What decides binding on the broad, greasy face of a DUF4412 domain-containing protein?

The target is a DUF4412 domain-containing protein from Gammaproteobacteria, and the sequence used here may be only one domain of it. The binder, a 72-residue miniprotein, covers a wide surface built from three kinds of ground: sheet strands lined with methionines, threonines and a tyrosine; helices that offer nonpolar side chains next to lysines and arginines; and a proline-rich loop.

Target sequence: MNNVHRWITISLASVSLCGASWAATVVKRDIQGKTQDIVMEGQQIRIQTQAPNYYTLMALDKGKVYMVDNKKKRIVEMDIVGKPPEPPRGMPQHKPKPPWGDSVKAKLVKRGNGPKIAGYSTKHYQLKALDKACSDYYFSKTAAKVDYIEAFIDASNKMVNSRKVKGMPVHPCQQAQDELEADMKKHGVTLKLVFKGGKDHVMYEITSIQTGVKVPADVFALPTSGYKMMSEQDMIEEKQAKMREWMEKRRQSGPGSYMPDDRDGRQGGGPYHLPPR

On that surface, M67, M78, Y54 and V76 make a nonpolar patch on the strands. F152, I153 and V160 belong to a helix, P85 to P92 form the proline-rich loop, and a late helix carries E232, I236, K239, M243 and W246. Every structure and every change in binding below was predicted by computation, and no measurement has confirmed any of it.

Starting binder, which is the first working design: MFSFSSLIYFLPHFSPEEILKLIKILEKKKDKSSEARFVLNYLKKYLKDVEVEGEVEEEIFAITALISIISF

Predicted complex (target, then binder):
Amino acid sequence: MNNVHRWITISLASVSLCGASWAATVVKRDIQGKTQDIVMEGQQIRIQTQAPNYYTLMALDKGKVYMVDNKKKRIVEMDIVGKPPEPPRGMPQHKPKPPWGDSVKAKLVKRGNGPKIAGYSTKHYQLKALDKACSDYYFSKTAAKVDYIEAFIDASNKMVNSRKVKGMPVHPCQQAQDELEADMKKHGVTLKLVFKGGKDHVMYEITSIQTGVKVPADVFALPTSGYKMMSEQDMIEEKQAKMREWMEKRRQSGPGSYMPDDRDGRQGGGPYHLPPR
Amino acid sequence: MFSFSSLIYFLPHFSPEEILKLIKILEKKKDKSSEARFVLNYLKKYLKDVEVEGEVEEEIFAITALISIISF
């Protein structure tokens, strides 16, 4: 009896001590006009968008990302350091030789002080490739030192870099970014990114950084029951099966579906492009 | 660090409906840069159809999650 009481007491005390804490960083950002809340504490990150049925959990200590679908009750598990997926059939399997040779003459041009963004001073840089403006970056070294932010950025970079496919075509601006990645990291975290070369498009902006935030203990929890666990490969196979089904339905639409070879000027955007049946 | 072109590394993670949604988002942008046009053309070739109309509300799962992660 004494050992049972001791175990119960220890367990209850541990749960109480591991409740809410006041150490979280909360970042709000806009991507393509969509607002996200990013909650970071220790080795765990939650990303919530305006789509309430979905959230993403990064478990840095496990090297995993969990994509949670509450609508379908599914969780997709991905490795942070992954591998390139196989290219779809019919896509180019080799990289065309670039006409500019071995280099896009990548430059990161200092443009001076930027505005304060999310309460942090910024430095304005412009990325150039082949003497053309690619994008404007607003970096902050001070914001990069905020708890958990560098760990989030590093994990995101690993996800992309580990999945890069050799032989896929790249735009000169992407090649310039790849050539200067280490140089860009020296300037801290990007608080704002603006694409150039047409109308300026703000692609990315941090709107708020809050530190020392109290968050509920279960904010980083996965759903406990009733969910189907899927691998990254399982998700890819499901998506590719949907692609094959979609393409097959288009073939079966035959002469009843309008798909001319010279549709450059066609403006008849009806449901002719949806699969029949 | 966000790269617009990084989306192409994740095309196998998207359904046709999600790719159609990305295409529609890009087509609404005025005066697109050459990089944005490159991505748009790549997405259209991936689907082999550039003129599909319709609403795809249920298939935002991969868009929501992957764009959130690959933004850097």

The first design combines S to A at position 3, F to E at position 14 and F to W at position 61. Once these are made, the binder is predicted to grip the target far more loosely than the working design does, so the working design stays. In the working design, the binder's S3 hydrogen-bonds to the target's Q174, F14 only grazes K239, and F61, on the last helix, sits against Y54, M67, D69 and V76. The variant's modelled placement is too uncertain to read new contacts from. Alanine can't replace the serine's side-chain hydrogen bond, which may be part of the loss, but the three replacements can't be separated.

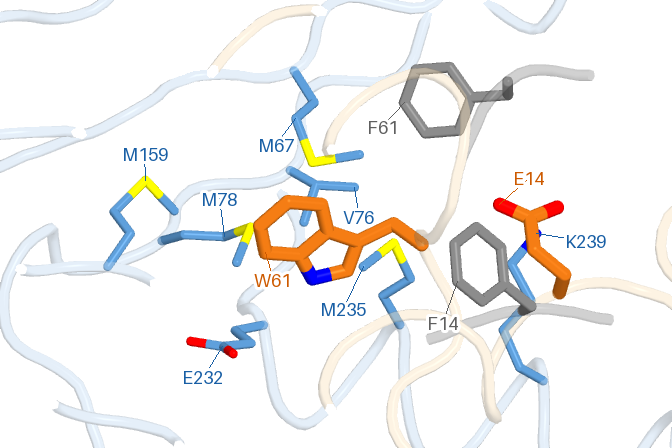
Close-up of F to W at position 61 and F to E at position 14, laid onto the earlier design's pose, with old side chains gray, new ones orange and target residues M67, V76, M78, M159, E232, M235 and K239 blue. Dashes in these pictures mark polar contacts in a single prediction; only those that persist from model to model count as bonds in the text.

The next design has one replacement, E to K at position 35. The complex formed by the target and this binder is likely looser than with the working design, according to the prediction, and the replacement is dropped. E35 is on the binder's third helix, where it rests on the target's H171 and its backbone hydrogen-bonds to the same residue. The lysine's own contacts aren't resolved with confidence. Lysine turns a negative charge positive, and the target has K196 and K199 in this region, so repulsion is a reasonable suspicion.

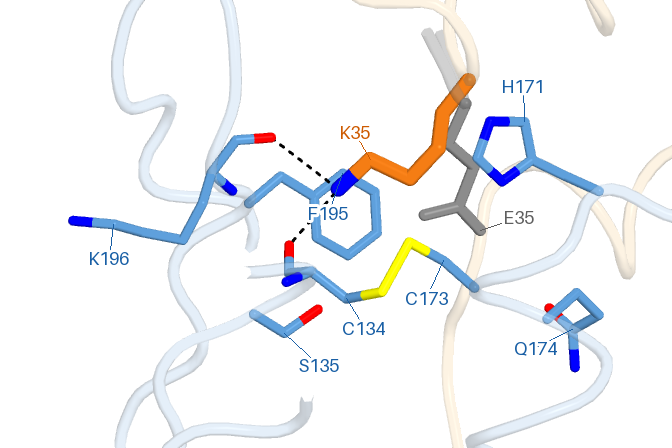
Close-up of E to K at position 35, with the old side chain gray, the new one orange and target residues C134, S135, H171, C173, Q174, F195 and K196 blue.

Now take V to A at position 52, I to M at position 60 and S to L at position 68. In the presence of these three, binding to the target is predicted to be diminished, and the working design doesn't change. V52 has only a slight touch on W246 and R250, while I60 packs against Y54. S68, on the last helix, hydrogen-bonds to Q36 through its side chain and to R29 through its backbone. Leucine can't make that side-chain bond, which may matter here, though the new pose is unclear and the blame can't be divided.

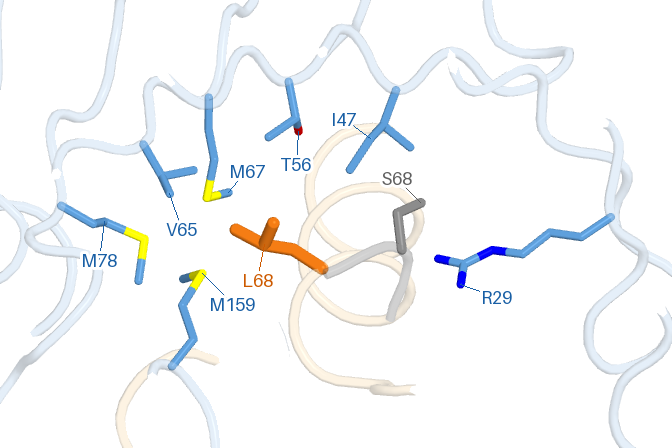
Close-up of S to L at position 68, with the old side chain gray, the new one orange and target residues R29, I47, T56, V65, M67, M78 and M159 blue.

Another design carries E to W at position 18, Y to L at position 46 and E to L at position 51. Next to the working design, this variant is predicted to bind the target far worse, and it goes no further. E18 forms a salt bridge with the target's K239, Y46 lies over P88, M91 and M243, and E51 has no lasting contact. No reliable contacts can be given for the new side chains. Tryptophan has no charge to pair with K239, so a lost salt bridge is one likely cost, but not a proven one.

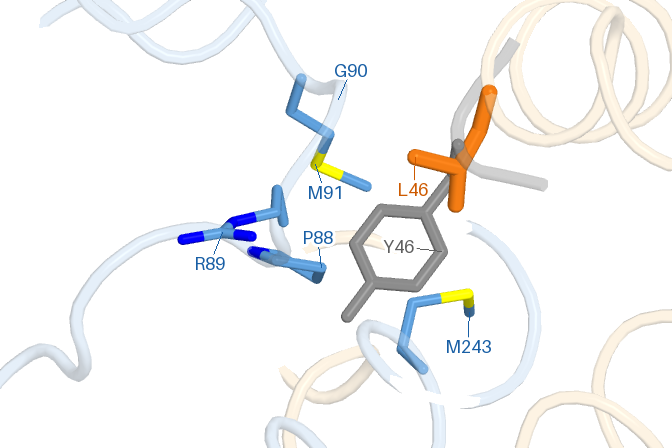
Close-up of Y to L at position 46, with the old side chain gray, the new one orange and target residues P88, R89, G90, M91 and M243 blue.

Next comes S to R at position 6, alone. Once it is made, the binder is predicted to grip the target more tightly than the working design does, and it becomes the new working design. S6, on the first helix, makes only slight contact with V160 and Q174. R6 lies against V160 and hydrogen-bonds to N157. The simplest inference is reach: arginine is long enough to use a surface that serine hardly meets.

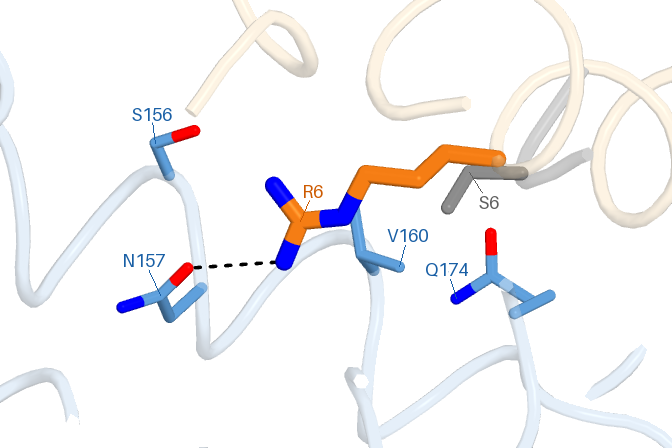
Close-up of S to R at position 6, with the old side chain gray, the new one orange and target residues S156, N157, V160 and Q174 blue.

With R6 in place, the following design adds F to M at position 10, P to L at position 12, P to S at position 16 and K to G at position 24. The complex formed by the target and this binder is likely far looser than with the working design, by the same kind of prediction, so all four are discarded. F10 packs on V160 and R163, P12 on P85, and P16 on K242, M243 and W246; K24 has no steady contact. The variant's pose can't be trusted in detail. Serine is smaller and more polar than proline, so weaker packing at position 16 may contribute, but nothing isolates it.

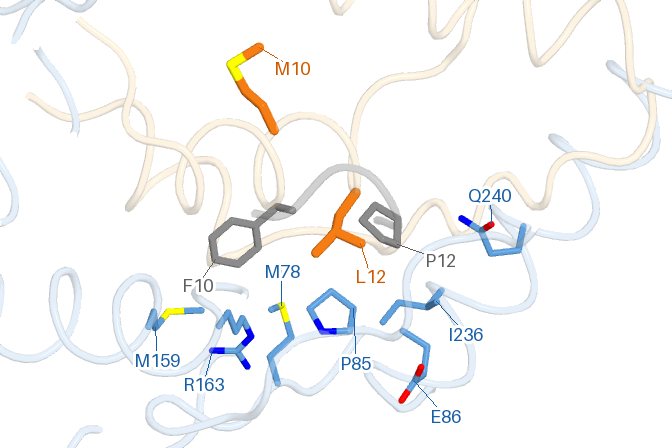
Close-up of P to L at position 12 and F to M at position 10, laid onto the earlier design's pose, with old side chains gray, new ones orange and target residues M78, P85, E86, M159, R163, I236 and Q240 blue.

The next set is H to Y at position 13, K to G at position 48 and I to S at position 60. In the presence of these, binding to the target is predicted to be enhanced, and all three are carried forward. H13 hydrogen-bonds to E232 and packs on M235 and I236. Y13 keeps those contacts, adds packing on M78 and P85, and also hydrogen-bonds to R163. G48 gives up the lysine's packing on M247 but keeps a backbone hydrogen bond to R250, and S60 has only a faint contact with Y54. Tyrosine is more at home than histidine against nonpolar neighbors, which may help, although the three arrive together.

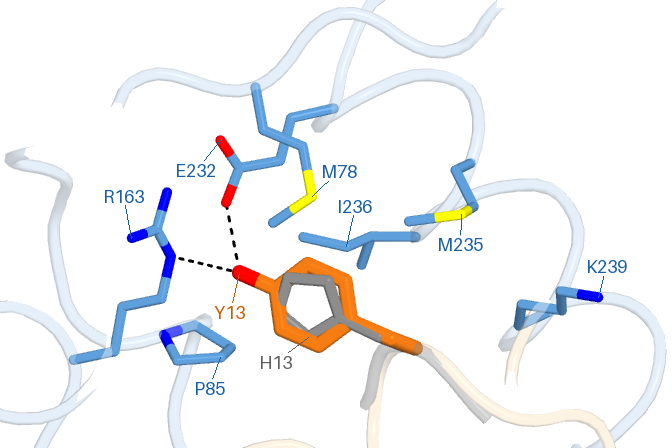
Close-up of H to Y at position 13, with the old side chain gray, the new one orange and target residues M78, P85, R163, E232, M235, I236 and K239 blue.

Then there is D to G at position 49. Next to the working design, this variant is predicted to bind the target about equally well, so it isn't adopted. D49 sits in a loop and just grazes R250; G49 has no steady contact. Little was there to lose, which fits the flat result.

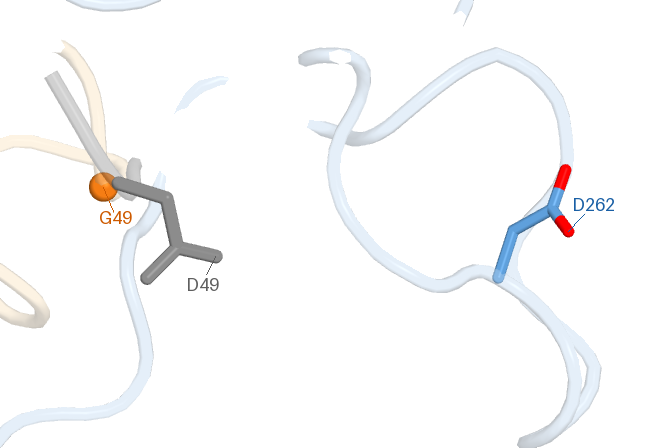
Close-up of D to G at position 49, with the old side chain gray, the new one orange and target residue D262 blue.

Another design joins Y to L at position 13, F to Y at position 38 and F to H at position 61. Once these are made, the binder is predicted to grip the target about as tightly as the working design does, and the working design stays. L13 still packs on M78, M235 and I236 but loses the hydrogen bonds to R163 and E232. Y38 keeps its packing on V170 and H171 and gains a hydrogen bond to the backbone of P169. H61 holds on to Y54 and D69 but leaves M67, V68 and V76. Gains and losses may offset each other, but the contacts don't prove it.

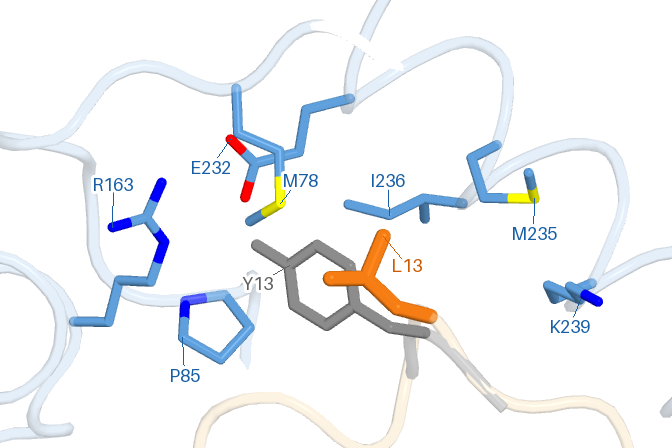
Close-up of Y to L at position 13, with the old side chain gray, the new one orange and target residues M78, P85, R163, E232, M235, I236 and K239 blue.

Position 13 comes up again with Y to W. The complex formed by the target and this binder is likely no different in strength from the one with the working design, as far as the prediction can tell, and Y13 is kept. W13 packs on M78, R163, E232, M235 and I236, losing tyrosine's two hydrogen bonds and its contact with P85. Another large aromatic ring seems able to fill the same space.

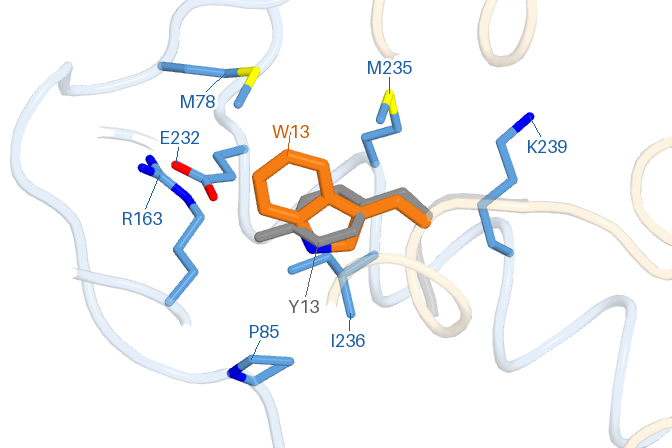
Close-up of Y to W at position 13, with the old side chain gray, the new one orange and target residues M78, P85, R163, E232, M235, I236 and K239 blue.

The next replacement is Y to N at position 9. In its presence, binding to the target is predicted to be unaffected, and the working design remains. Y9, on the first helix, packs on K164, V165 and M168. N9 gives up that packing and hydrogen-bonds to the backbone of V165 instead. The polar contact may make up for the lost ring.

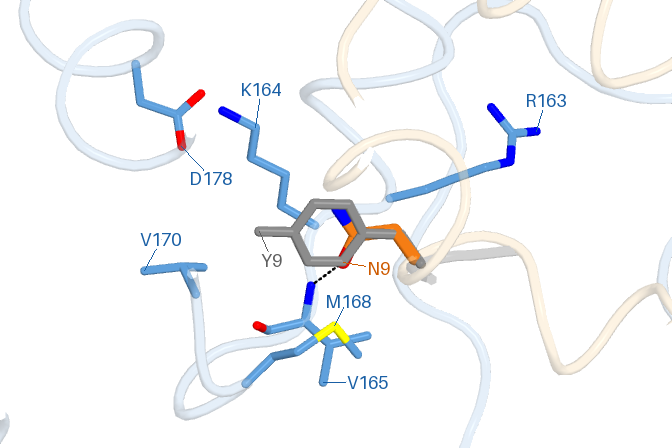
Close-up of Y to N at position 9, with the old side chain gray, the new one orange and target residues R163, K164, V165, M168, V170 and D178 blue.

A further design combines R to L at position 6, D to Y at position 31 and S to V at position 68. Next to the working design, it is predicted to bind the target about equally well, and it isn't carried forward. L6 keeps the packing on V160 without the hydrogen bond to N157. Y31 trades contact with K199 for packing on H201 and a hydrogen bond to Q32. V68 loses its steady contacts, including the bonds to R29 and Q36. The whole binder also shifts, so the contacts can't say which change offsets which.

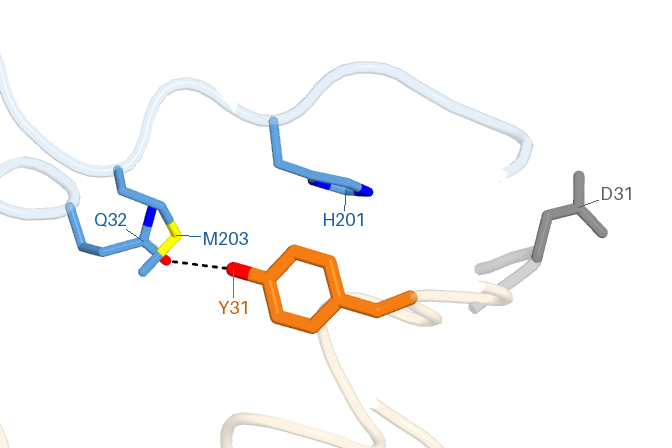
Close-up of D to Y at position 31, the old binder laid onto the new pose, with the old side chain gray, the new one orange and target residues Q32, H201 and M203 blue.

L to M at position 47 follows. Once it is made, the binder is predicted to grip the target about as tightly as before, and L47 stays. Both side chains pack on M243 and W246, while the backbone hydrogen bond moves from W246 to R250. Leucine and methionine are both nonpolar and similar in size, so a near tie is unsurprising.

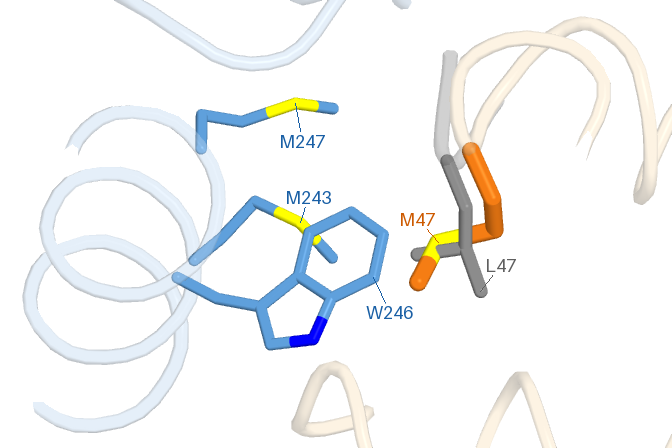
Close-up of L to M at position 47, with the old side chain gray, the new one orange and target residues M243, W246 and M247 blue.

Y to L at position 13 now appears alone. The complex formed by the target and this binder is likely about as tight as with the working design, again by prediction, and Y13 is kept. L13 packs on M78, M235 and I236 but has no hydrogen bond to R163 or E232. Nonpolar packing may therefore count for more here than those polar contacts.

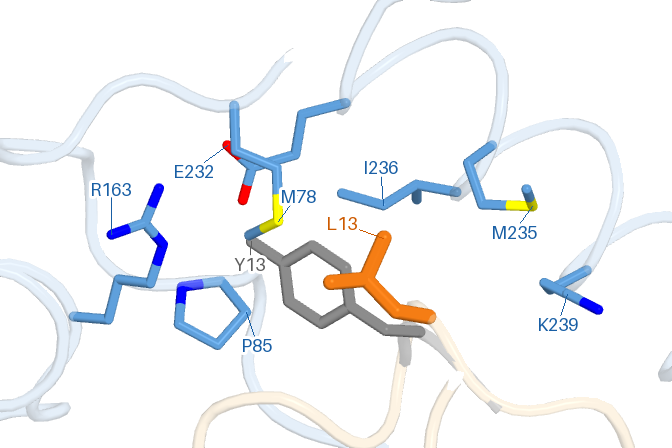
Close-up of Y to L at position 13, made alone, with the old side chain gray, the new one orange and target residues M78, P85, R163, E232, M235, I236 and K239 blue.

The next design brings together F to Y at position 4, R to W at position 6, K to L at position 29 and F to L at position 72. In the presence of these four, binding to the target is predicted to be enhanced, and this becomes the working design. Y4 keeps F4's packing on F195 and M203, and adds contact with H201 and hydrogen bonds to Q32 and H201. W6 still covers V160 but drops the bond to N157. L29 swaps a hydrogen bond to Q32 for packing on H201. L72 stays against F152 and I153, reaches R29, V189 and I206, and its backbone bonds to T190. Tyrosine keeps the aromatic ring while adding a hydroxyl, a plausible source of some of the gain, but no variant separates the four.

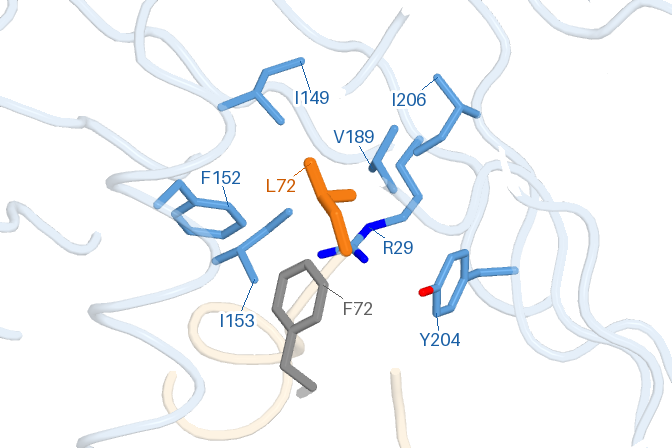
Close-up of F to L at position 72, the old binder laid onto the new pose, with the old side chain gray, the new one orange and target residues R29, I149, F152, I153, V189, Y204 and I206 blue.

That ends the series, and this last design is the best overall. It is predicted to bind far better than the starting binder, from which it differs at positions 4, 6, 13, 29, 48, 60 and 72.

Final sequence: MFSYSWLIYFLPYFSPEEILKLIKILEKLKDKSSEARFVLNYLKKYLGDVEVEGEVEEESFAITALISIISL

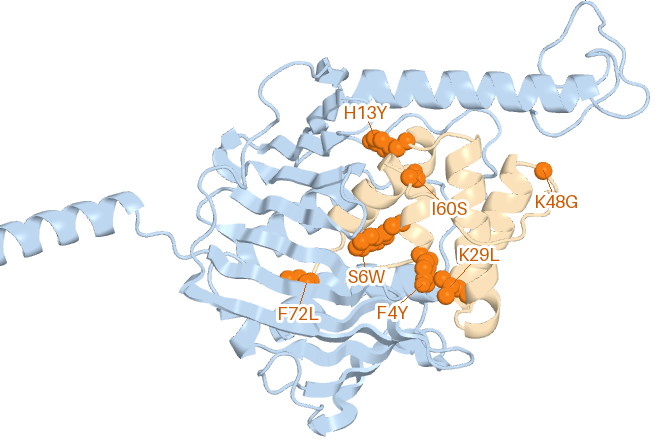
The whole final complex, with the target pale blue, the binder pale orange and the side chains that differ from the start shown as orange spheres.

So what does this target want from a binder? The predictions favor nonpolar or aromatic side chains over most of the surface, with polar groups where they meet a partner. At position 6, a side chain long enough to cover V160 looks useful: arginine beats serine on its own, and leucine and tryptophan keep that contact within combined designs. Position 13 wants a sizable side chain against M78, M235 and I236, and tyrosine, tryptophan and leucine come out about level. Position 4 suits an aromatic residue, with tyrosine's extra hydrogen bonds a probable but unisolated benefit. Position 72 suits a nonpolar residue among F152, I153, V189 and I206.

Keep the acid at position 35, since lysine alone is predicted to hurt. Keeping E18 opposite K239, Y46 over the proline-rich loop, and F10, P12 and P16 along the first turns also looks prudent, though the evidence comes only from combined designs. Position 61 faces a nonpolar patch: tryptophan appears in a design that fares far worse and histidine in one that holds even, so phenylalanine is the cautious choice. Positions 9, 47 and 49 tolerate the single replacements tried, which makes them reasonable places to change for other reasons. What the predictions advise against is adding positive charge near the target's lysines, or changing several packed positions at once.